The target is the [ribosomal protein bS18]-alanine N-acetyltransferase of Salinivibrio. The site lies across several of its strands and neighbouring loops, where charged and hydrophobic side chains sit close together.

Here is the target's sequence: MSDYQITPLDHDDIERITAIEQRAHHFPWSAPQLAVSPHRFDYHYVLRLPTTPSSIIGYFYARCIAGEGELLNITIDPDYQGQGWGWILLNGMITTLRHAGADSIWLEVRESNLPAKALYHKHGFQVVHRRQEYYRCADGHREDAWIMEKRLT

And here is our starting design, a 66-residue minibinder: LTLKDRIAMADLRQRFEKVRAEALEYDPEFDENPDFQRVYREYQAARSPGALKEALWKLLRVVAAL

The predicted pose of the binder on its target:
């Protein structure tokens, strides 16, 4: 059994999170976006391992308003992908938003992101809409986004 | 519209209005936001559960930008 903690994002975490974000995504969030202070609706959390030195291996940015939860960004360090951490972090996000009063959780995902789509389907998210040419691609074309929802009640 | 569709639409309208009400507590001028007004017209025009789900999603995007 792996030890880990999922704790509120601290300002001191931003430099390490920015480095992960840049390695994990073709179109990463900017450092200012990652550093934004959470509003009362916002839930920004970090997945840490108790290594020596301690390691940040993932994070999520989510929010919940009036029972409507939204996952804005969920990221696992590429060096730790394919090891079940995505499921663990997704569970942590869902638990966090349930405690915040969410009755549903929404998210957007690239059509080409097959691992994330499979993970979300496995956790009971269903496609509710597609947005054509929503995401930029490295080759200059755009790809569709899936909008998915999980009802918690 | 089937009975199930009408029930789903009533649920979605209630959820939309609940988000709007919370946004107004945060920003008393929220109803005058041009992005909200555009979403509200789509919401008022919606005639299916799918159209209402889209309107609710767009509302969440407007609120996220606050």
């Amino acid at each position: 059994m792996s030890d880990y903690q999922i704790t509120p994002l601290d300002h001191d975490d931003i430099e390490r999170i920015t480095a992960i974000e840049q390695r994990a995504h073709h179109f990463p969030w900017s450092a200012p976006q990652l550093a934004v202070s959470p509003h009362r609706f916002d839930y920004h959390y970090v997945l840490r391992l108790p290594t020596t030195p301690s390691s940040i291996i993932g994070y999520f940015y989510a929010r919940c308003i009036a029972g409507e939860g939204e996952l804005l960004n969920i990221t696992i360090d590429p060096d730790y992908q394919g090891q079940g951490w995505g499921w663990i972090l997704l569970n942590g996000m869902i638990t966090t938003l349930r405690h915040a009063g969410a009755d549903s959780i929404w998210l957007e995902v690239r059509e080409s992101n097959l691992p994330a789509k499979a993970l979300y389907h496995k956790h009971g998210f269903q496609v509710v809409h597609r947005r054509q040419e929503y995401y930029r691609c490295a080759d200059g074309h755009r790809e569709d986004a899936w909008i998915m929802e999980k009802r918690l009640t | 519209l089937t009975l199930k569709d009408r029930i789903a639409m009533a649920d979605l309208r209630q959820r939309f209005e609940k988000v709007r009400a919370e946004a107004l507590e945060y920003d008393p001028e929220f109803d005058e936001n041009p992005d909200f007004q555009r979403v509200y017209r789509e919401y008022q025009a919606a005639r299916s559960p799918g159209a209402l789900k889209e309107a609710l999603w767009k509302l969440l995007r407007v609120v996220a930008a606050l």

The binder meets the site with its first and third helices. Every structure and binding outcome here is predicted, and none is measured. Mutations are always in the binder, and we compare each mutant with the reference, the best design so far.

We begin in helix 1 with arginine 15 to aspartate and lysine 18 to isoleucine. Arg15 forms salt bridges with the target's Glu68 and Glu149 and a hydrogen bond with its Ser104, while Lys18 rests on its Ala66. This is predicted to be a far worse binder, and it cannot be placed on the target with confidence. Aspartate facing glutamates suggests charge repulsion, though either mutation could contribute.

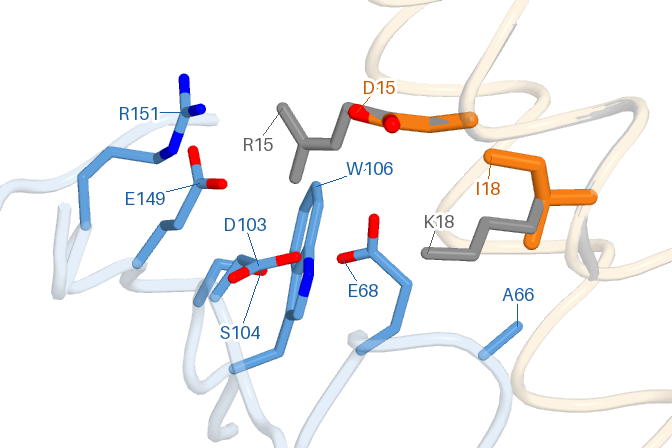
Arginine 15 to aspartate and lysine 18 to isoleucine are overlaid on the earlier pose, with old side chains gray, new ones orange, and target residues, including Ala66, Glu68 and Glu149, blue. Dashes in these pictures mark polar contacts in a single prediction; only those that persist from model to model count as bonds in the text.

In helix 3, take leucine 56 to tyrosine with tryptophan 57 to glutamate. Both original residues lie against the target's Trp106, and Trp57 also reaches its Glu70, Glu108 and Ile147. This mutant's computed binding is far weaker than that of the reference. No reliable pose emerges, but crowding at Trp106 or an acid placed among acids could be responsible.

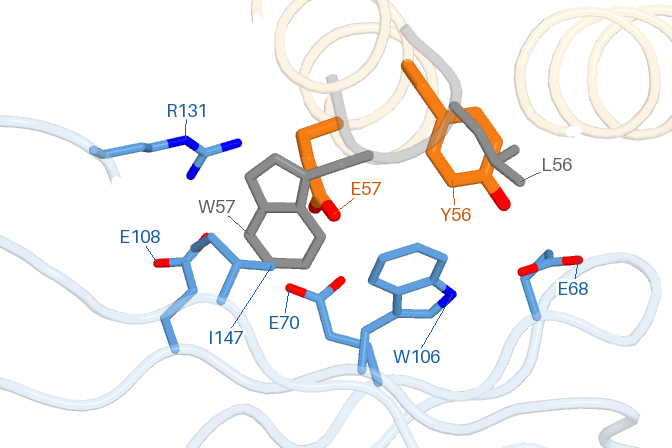
Leucine 56 to tyrosine and tryptophan 57 to glutamate appear with the target's Glu70, Trp106, Glu108 and Ile147.

Next come glutamate 22 to valine in helix 1 and arginine 61 to serine in helix 3. Glu22 pairs with the target's Arg40 and touches its Phe41, Ile65 and Ala66, while Arg61 pairs with its Glu70. The prediction is better binding, so this becomes the reference. Val22 rests on Ala66, Ser61 grazes the target's Arg63, and Lys18 gains a salt bridge to the target's Asp103. The original salt bridges seem dispensable, though the contacts do not clearly explain the gain.

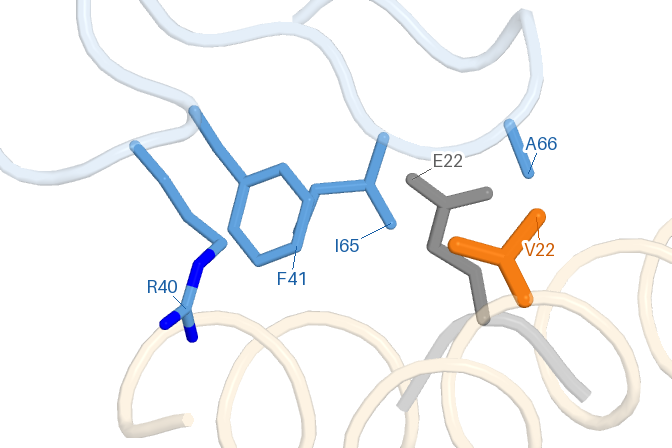
Glutamate 22 to valine is shown with the target's Arg40, Phe41, Ile65 and Ala66.

Now consider arginine 15 to histidine with valine 63 to asparagine. Arg15 still bridges the target's glutamates, and Val63, in helix 3, sits against its Phe41 and Ile65. Together these mutations strongly disfavor predicted binding, leaving no dependable pose. Histidine is short and mostly uncharged, and asparagine is polar, so both charge pairing and hydrophobic packing may suffer.

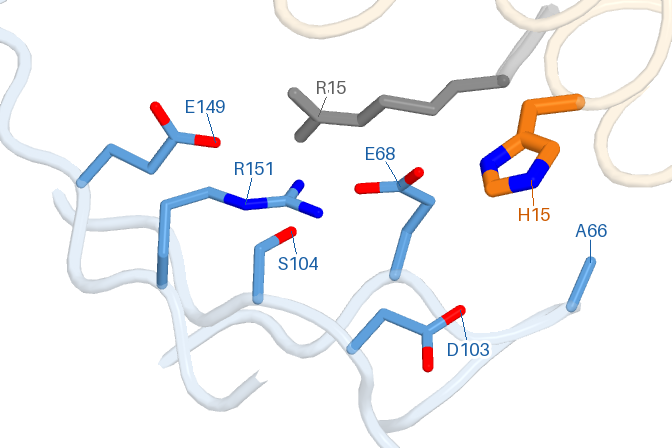
Arginine 15 to histidine is shown with the target's Glu68, Ser104 and Glu149.

What about aspartate 11 to proline? Asp11, in helix 1, forms a salt bridge with the target's Arg151. After this mutation, the binder is expected to bind about as before, and the reference stays. Pro11 makes no lasting contact, so the bridge probably matters little, or small packing shifts elsewhere compensate.

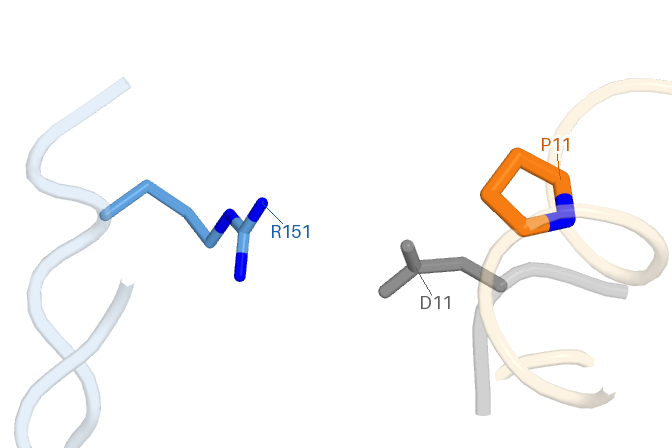
Aspartate 11 to proline appears beside the target's Arg151.

We turn to tyrosine 26 to asparagine with alanine 65 to leucine. Tyr26, in helix 1, lies on the target's Arg40 and Phe41, while Ala65, in helix 3, just brushes its His39. This is modelled as a worse binder. Asn26 keeps only Phe41, and Leu65 finds no stable partner. Losing the ring is a plausible cause, though this pair cannot establish that.

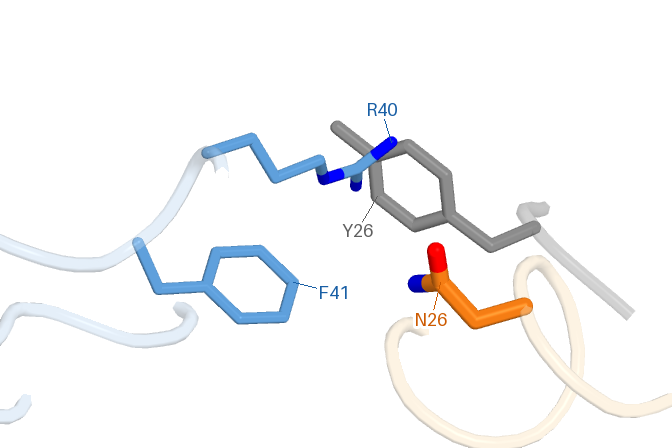
Tyrosine 26 to asparagine is shown with the target's Arg40 and Phe41.

Tyrosine 26 to lysine changes that same contact with the target's Arg40 and Phe41 on its own. Here the computed binding is weaker than the reference's. Lys26 does not settle against the target, which suggests that a flat ring suits this loop better than a flexible positive chain near an arginine.

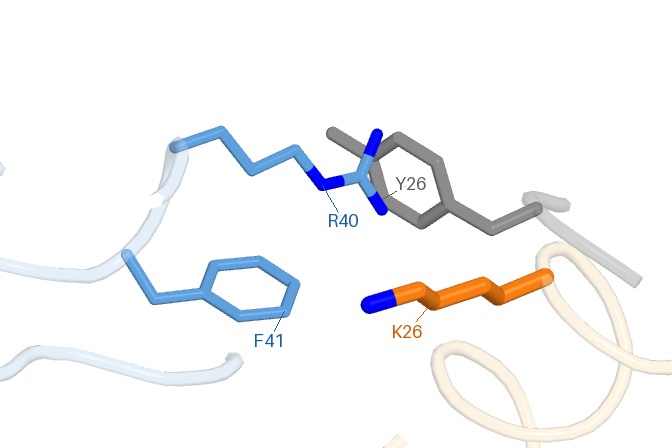
Tyrosine 26 to lysine appears with the target's Arg40 and Phe41.

Now take tyrosine 26 to phenylalanine, facing the same loop, with lysine 53 to histidine in helix 3, where Lys53 touches the target's Trp106. The predicted call is better, and both mutations enter the reference. Phe26 retains the tyrosine's contacts, while His53 touches the target's Val128 as well as Trp106. Its compact ring may fit these strands better, but this mutant alone cannot assign credit.

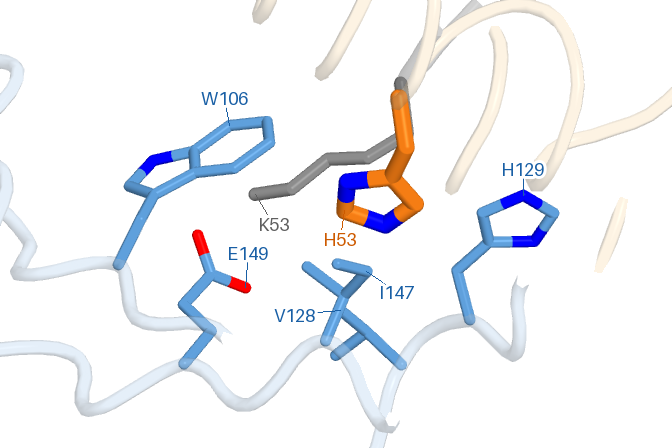
Lysine 53 to histidine is shown with the target's Trp106, Val128 and His129.

Near the end of helix 3, we have alanine 64 to tyrosine. Ala64 sits against the target's Arg63. This mutation is predicted to disfavor binding. Tyr64 keeps that contact and adds a hydrogen bond to the target's Asp42, but the binder's Leu60 loses the target's Glu70, and its Leu66 loses a backbone hydrogen bond to Arg40. The bulky ring may displace its neighbours.

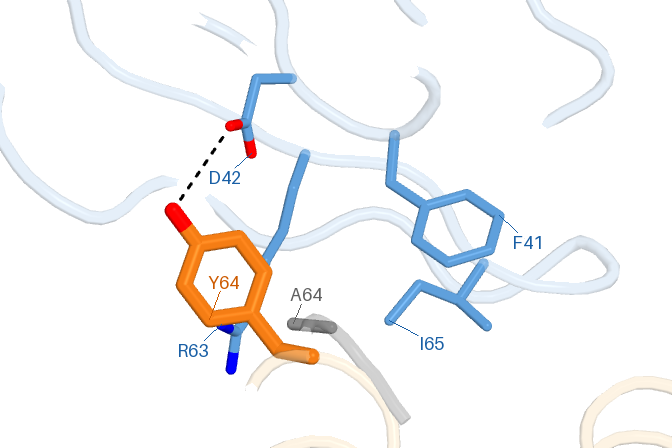
Alanine 64 to tyrosine appears with the target's Asp42 and Arg63.

Next are leucine 60 to histidine and leucine 66 to glutamine. Leu60, in helix 3, covers the target's Ile65, Glu68 and Glu70, and the terminal Leu66 makes that backbone bond to Arg40. With these changes, the binder is expected to bind much more loosely. His60 hydrogen bonds to Glu70 and the backbone of Glu68, while Gln66 has no steady partner. The new bonds may not repay the cost of burying a polar ring, and the lost terminal contact may also count.

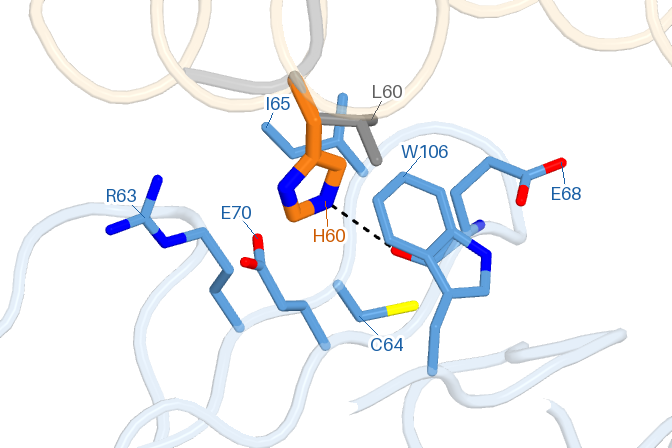
Leucine 60 to histidine is shown with the target's Arg63, Ile65, Glu68 and Glu70.

Arginine 15 to leucine changes only the residue that engages the target's Glu68, Glu149 and Ser104. The result is predicted to be a far worse binder. Leu15 still touches Glu68, but the salt bridges and hydrogen bond are gone. Packing alone apparently cannot replace them.

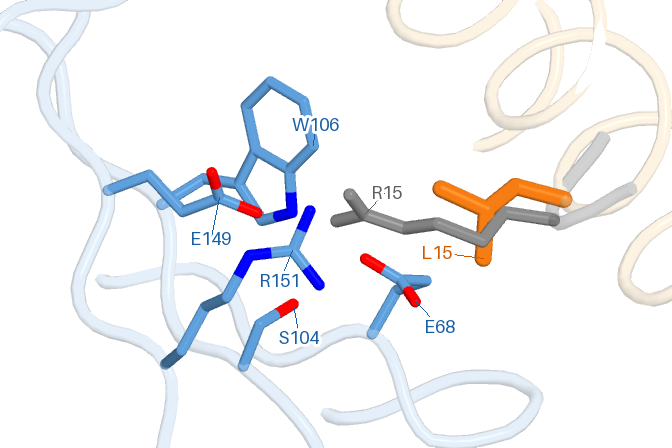
Arginine 15 to leucine appears with the target's Glu68, Ser104 and Glu149.

Consider tryptophan 57 to leucine. In the reference, Trp57 hydrogen bonds to the target's Glu70 and touches its Glu108, Arg131 and Ile147. This mutant's modelled binding is stronger, making it the new reference. Leu57 nestles against the target's Trp106 and Ile147, so hydrophobic fit seems to matter more here than size or the hydrogen bond.

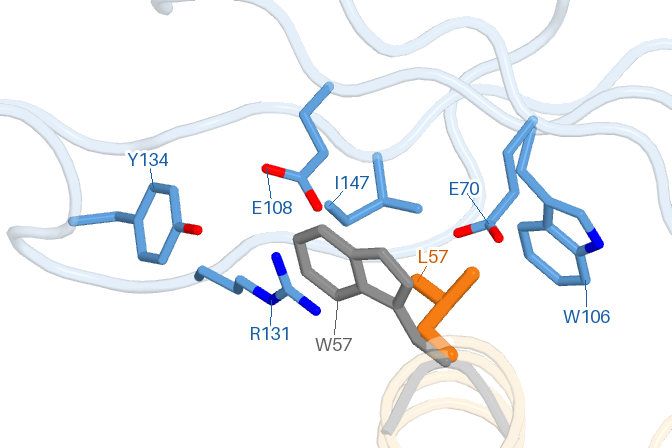
Tryptophan 57 to leucine is shown with the target's Glu70, Trp106 and Ile147.

Then we have aspartate 11 to asparagine with leucine 60 to isoleucine. Asp11 pairs with the target's Arg151, and Leu60 spans its Ile65, Glu68 and Glu70. The computed verdict is worse. Asn11 only skims Arg151, and Ile60 keeps just Glu68. Since proline is tolerated at position 11, the likelier cause is isoleucine's different branching.

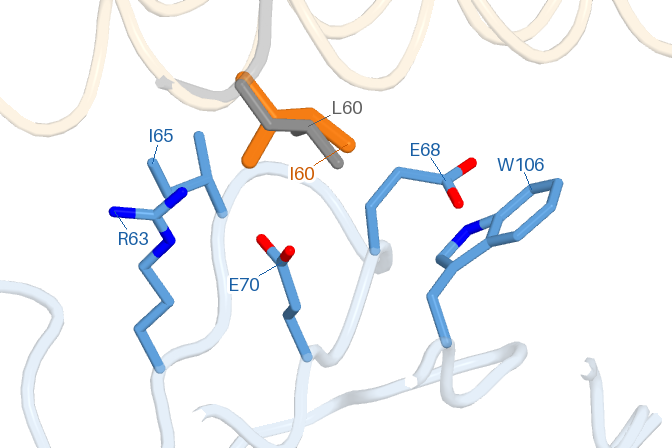
Leucine 60 to isoleucine appears with the target's Ile65, Glu68 and Glu70.

Back in helix 1, take arginine 15 to lysine and valine 22 to isoleucine. Arg15 holds the target's Glu68, Glu149 and Ser104, and Val22 touches its Ala66. The pair is predicted to disfavor binding. Ile22 keeps its contact, while Lys15 bridges to Glu68 but loses Glu149 and Ser104. Positive charge probably does only part of the job of arginine's longer, forked side chain.

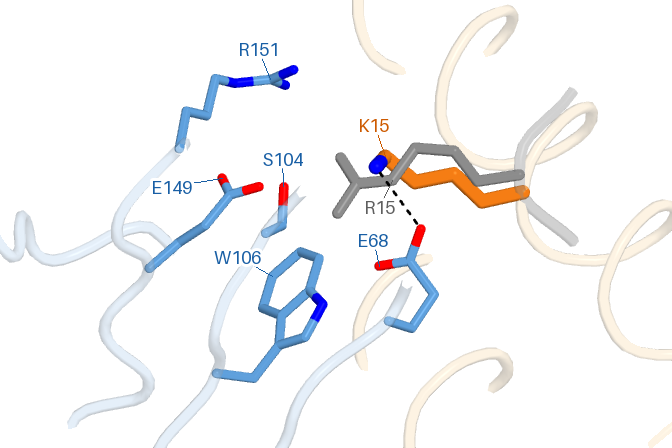
Arginine 15 to lysine is shown with the target's Glu68, Ser104 and Glu149.

In helix 3, consider leucine 60 to aspartate with alanine 64 to isoleucine. Leu60 lies across the target's Ile65, Glu68 and Glu70, and Ala64 against its Arg63. After these mutations, the binder is expected to bind far more loosely. Asp60 still touches Ile65 but brings negative charge close to Glu70. Ile64 adds contacts with the target's His39, Phe41 and Ile65, yet repulsion, and perhaps its own bulk, seems to outweigh them.

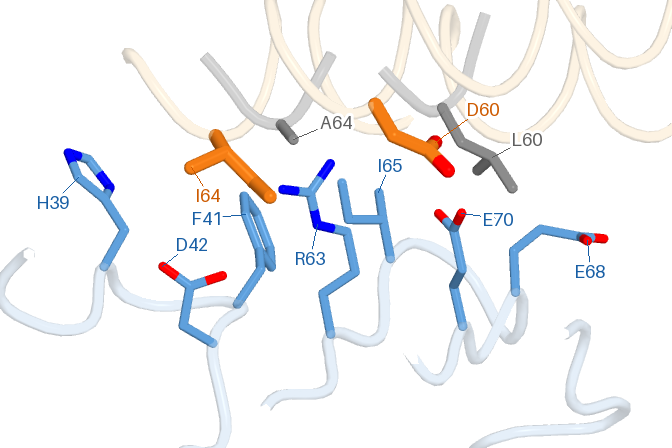
Leucine 60 to aspartate and alanine 64 to isoleucine appear with the target's Phe41, Arg63, Ile65 and Glu70.

Phenylalanine 26 to tyrosine returns a hydroxyl to the ring lying on the target's Arg40 and Phe41. This is predicted to be a neutral change, and the reference keeps Phe26. Tyr26 makes the same contacts, suggesting that the hydroxyl matters little and that His53 supplies the gain in the earlier pair.

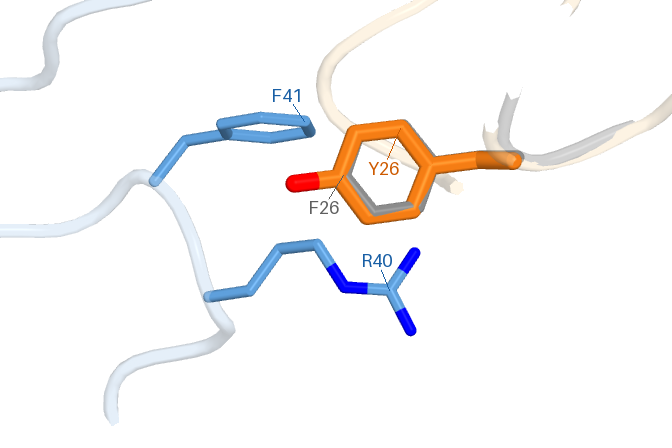
Phenylalanine 26 to tyrosine is shown with the target's Arg40 and Phe41.

The best design overall therefore carries Val22, Phe26, His53, Leu57 and Ser61. It is predicted to bind far better than the start, with a confidently modelled interface.

Its sequence is: LTLKDRIAMADLRQRFEKVRAVALEFDPEFDENPDFQRVYREYQAARSPGALHEALLKLLSVVAAL

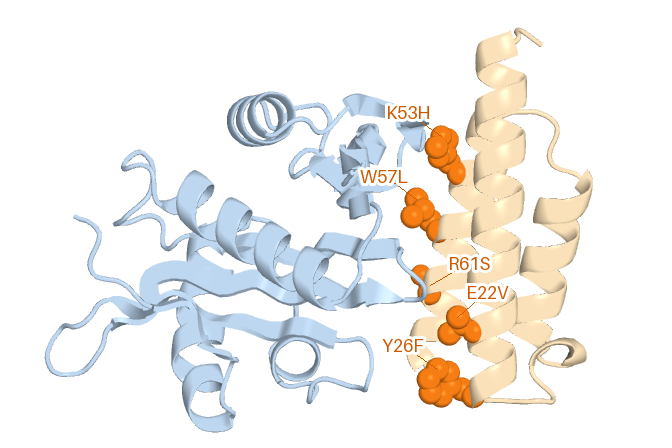
The final complex shows the target in pale blue and the binder in pale orange, with side chains that differ from the start as orange spheres.

So what does this target want? On the binder's first helix, the predictions favor arginine at 15, reaching the target's Glu68, Glu149 and Ser104, and an aromatic ring at 26 against its Arg40 and Phe41. On the third helix, they favor leucine at 57 against the target's Trp106 and Ile147 and a small residue at 64. Paired mutations also support histidine at 53, leucine at 60, and valine at 22 together with serine at 61.

The predictions argue against replacing Arg15, losing the ring at 26, adding bulk at 64, or putting polar residues at 60, and against acids facing the target's glutamates. Extra hydrogen bonds do not reliably improve predicted binding here, and the shape and charge of each side chain appear to count for more.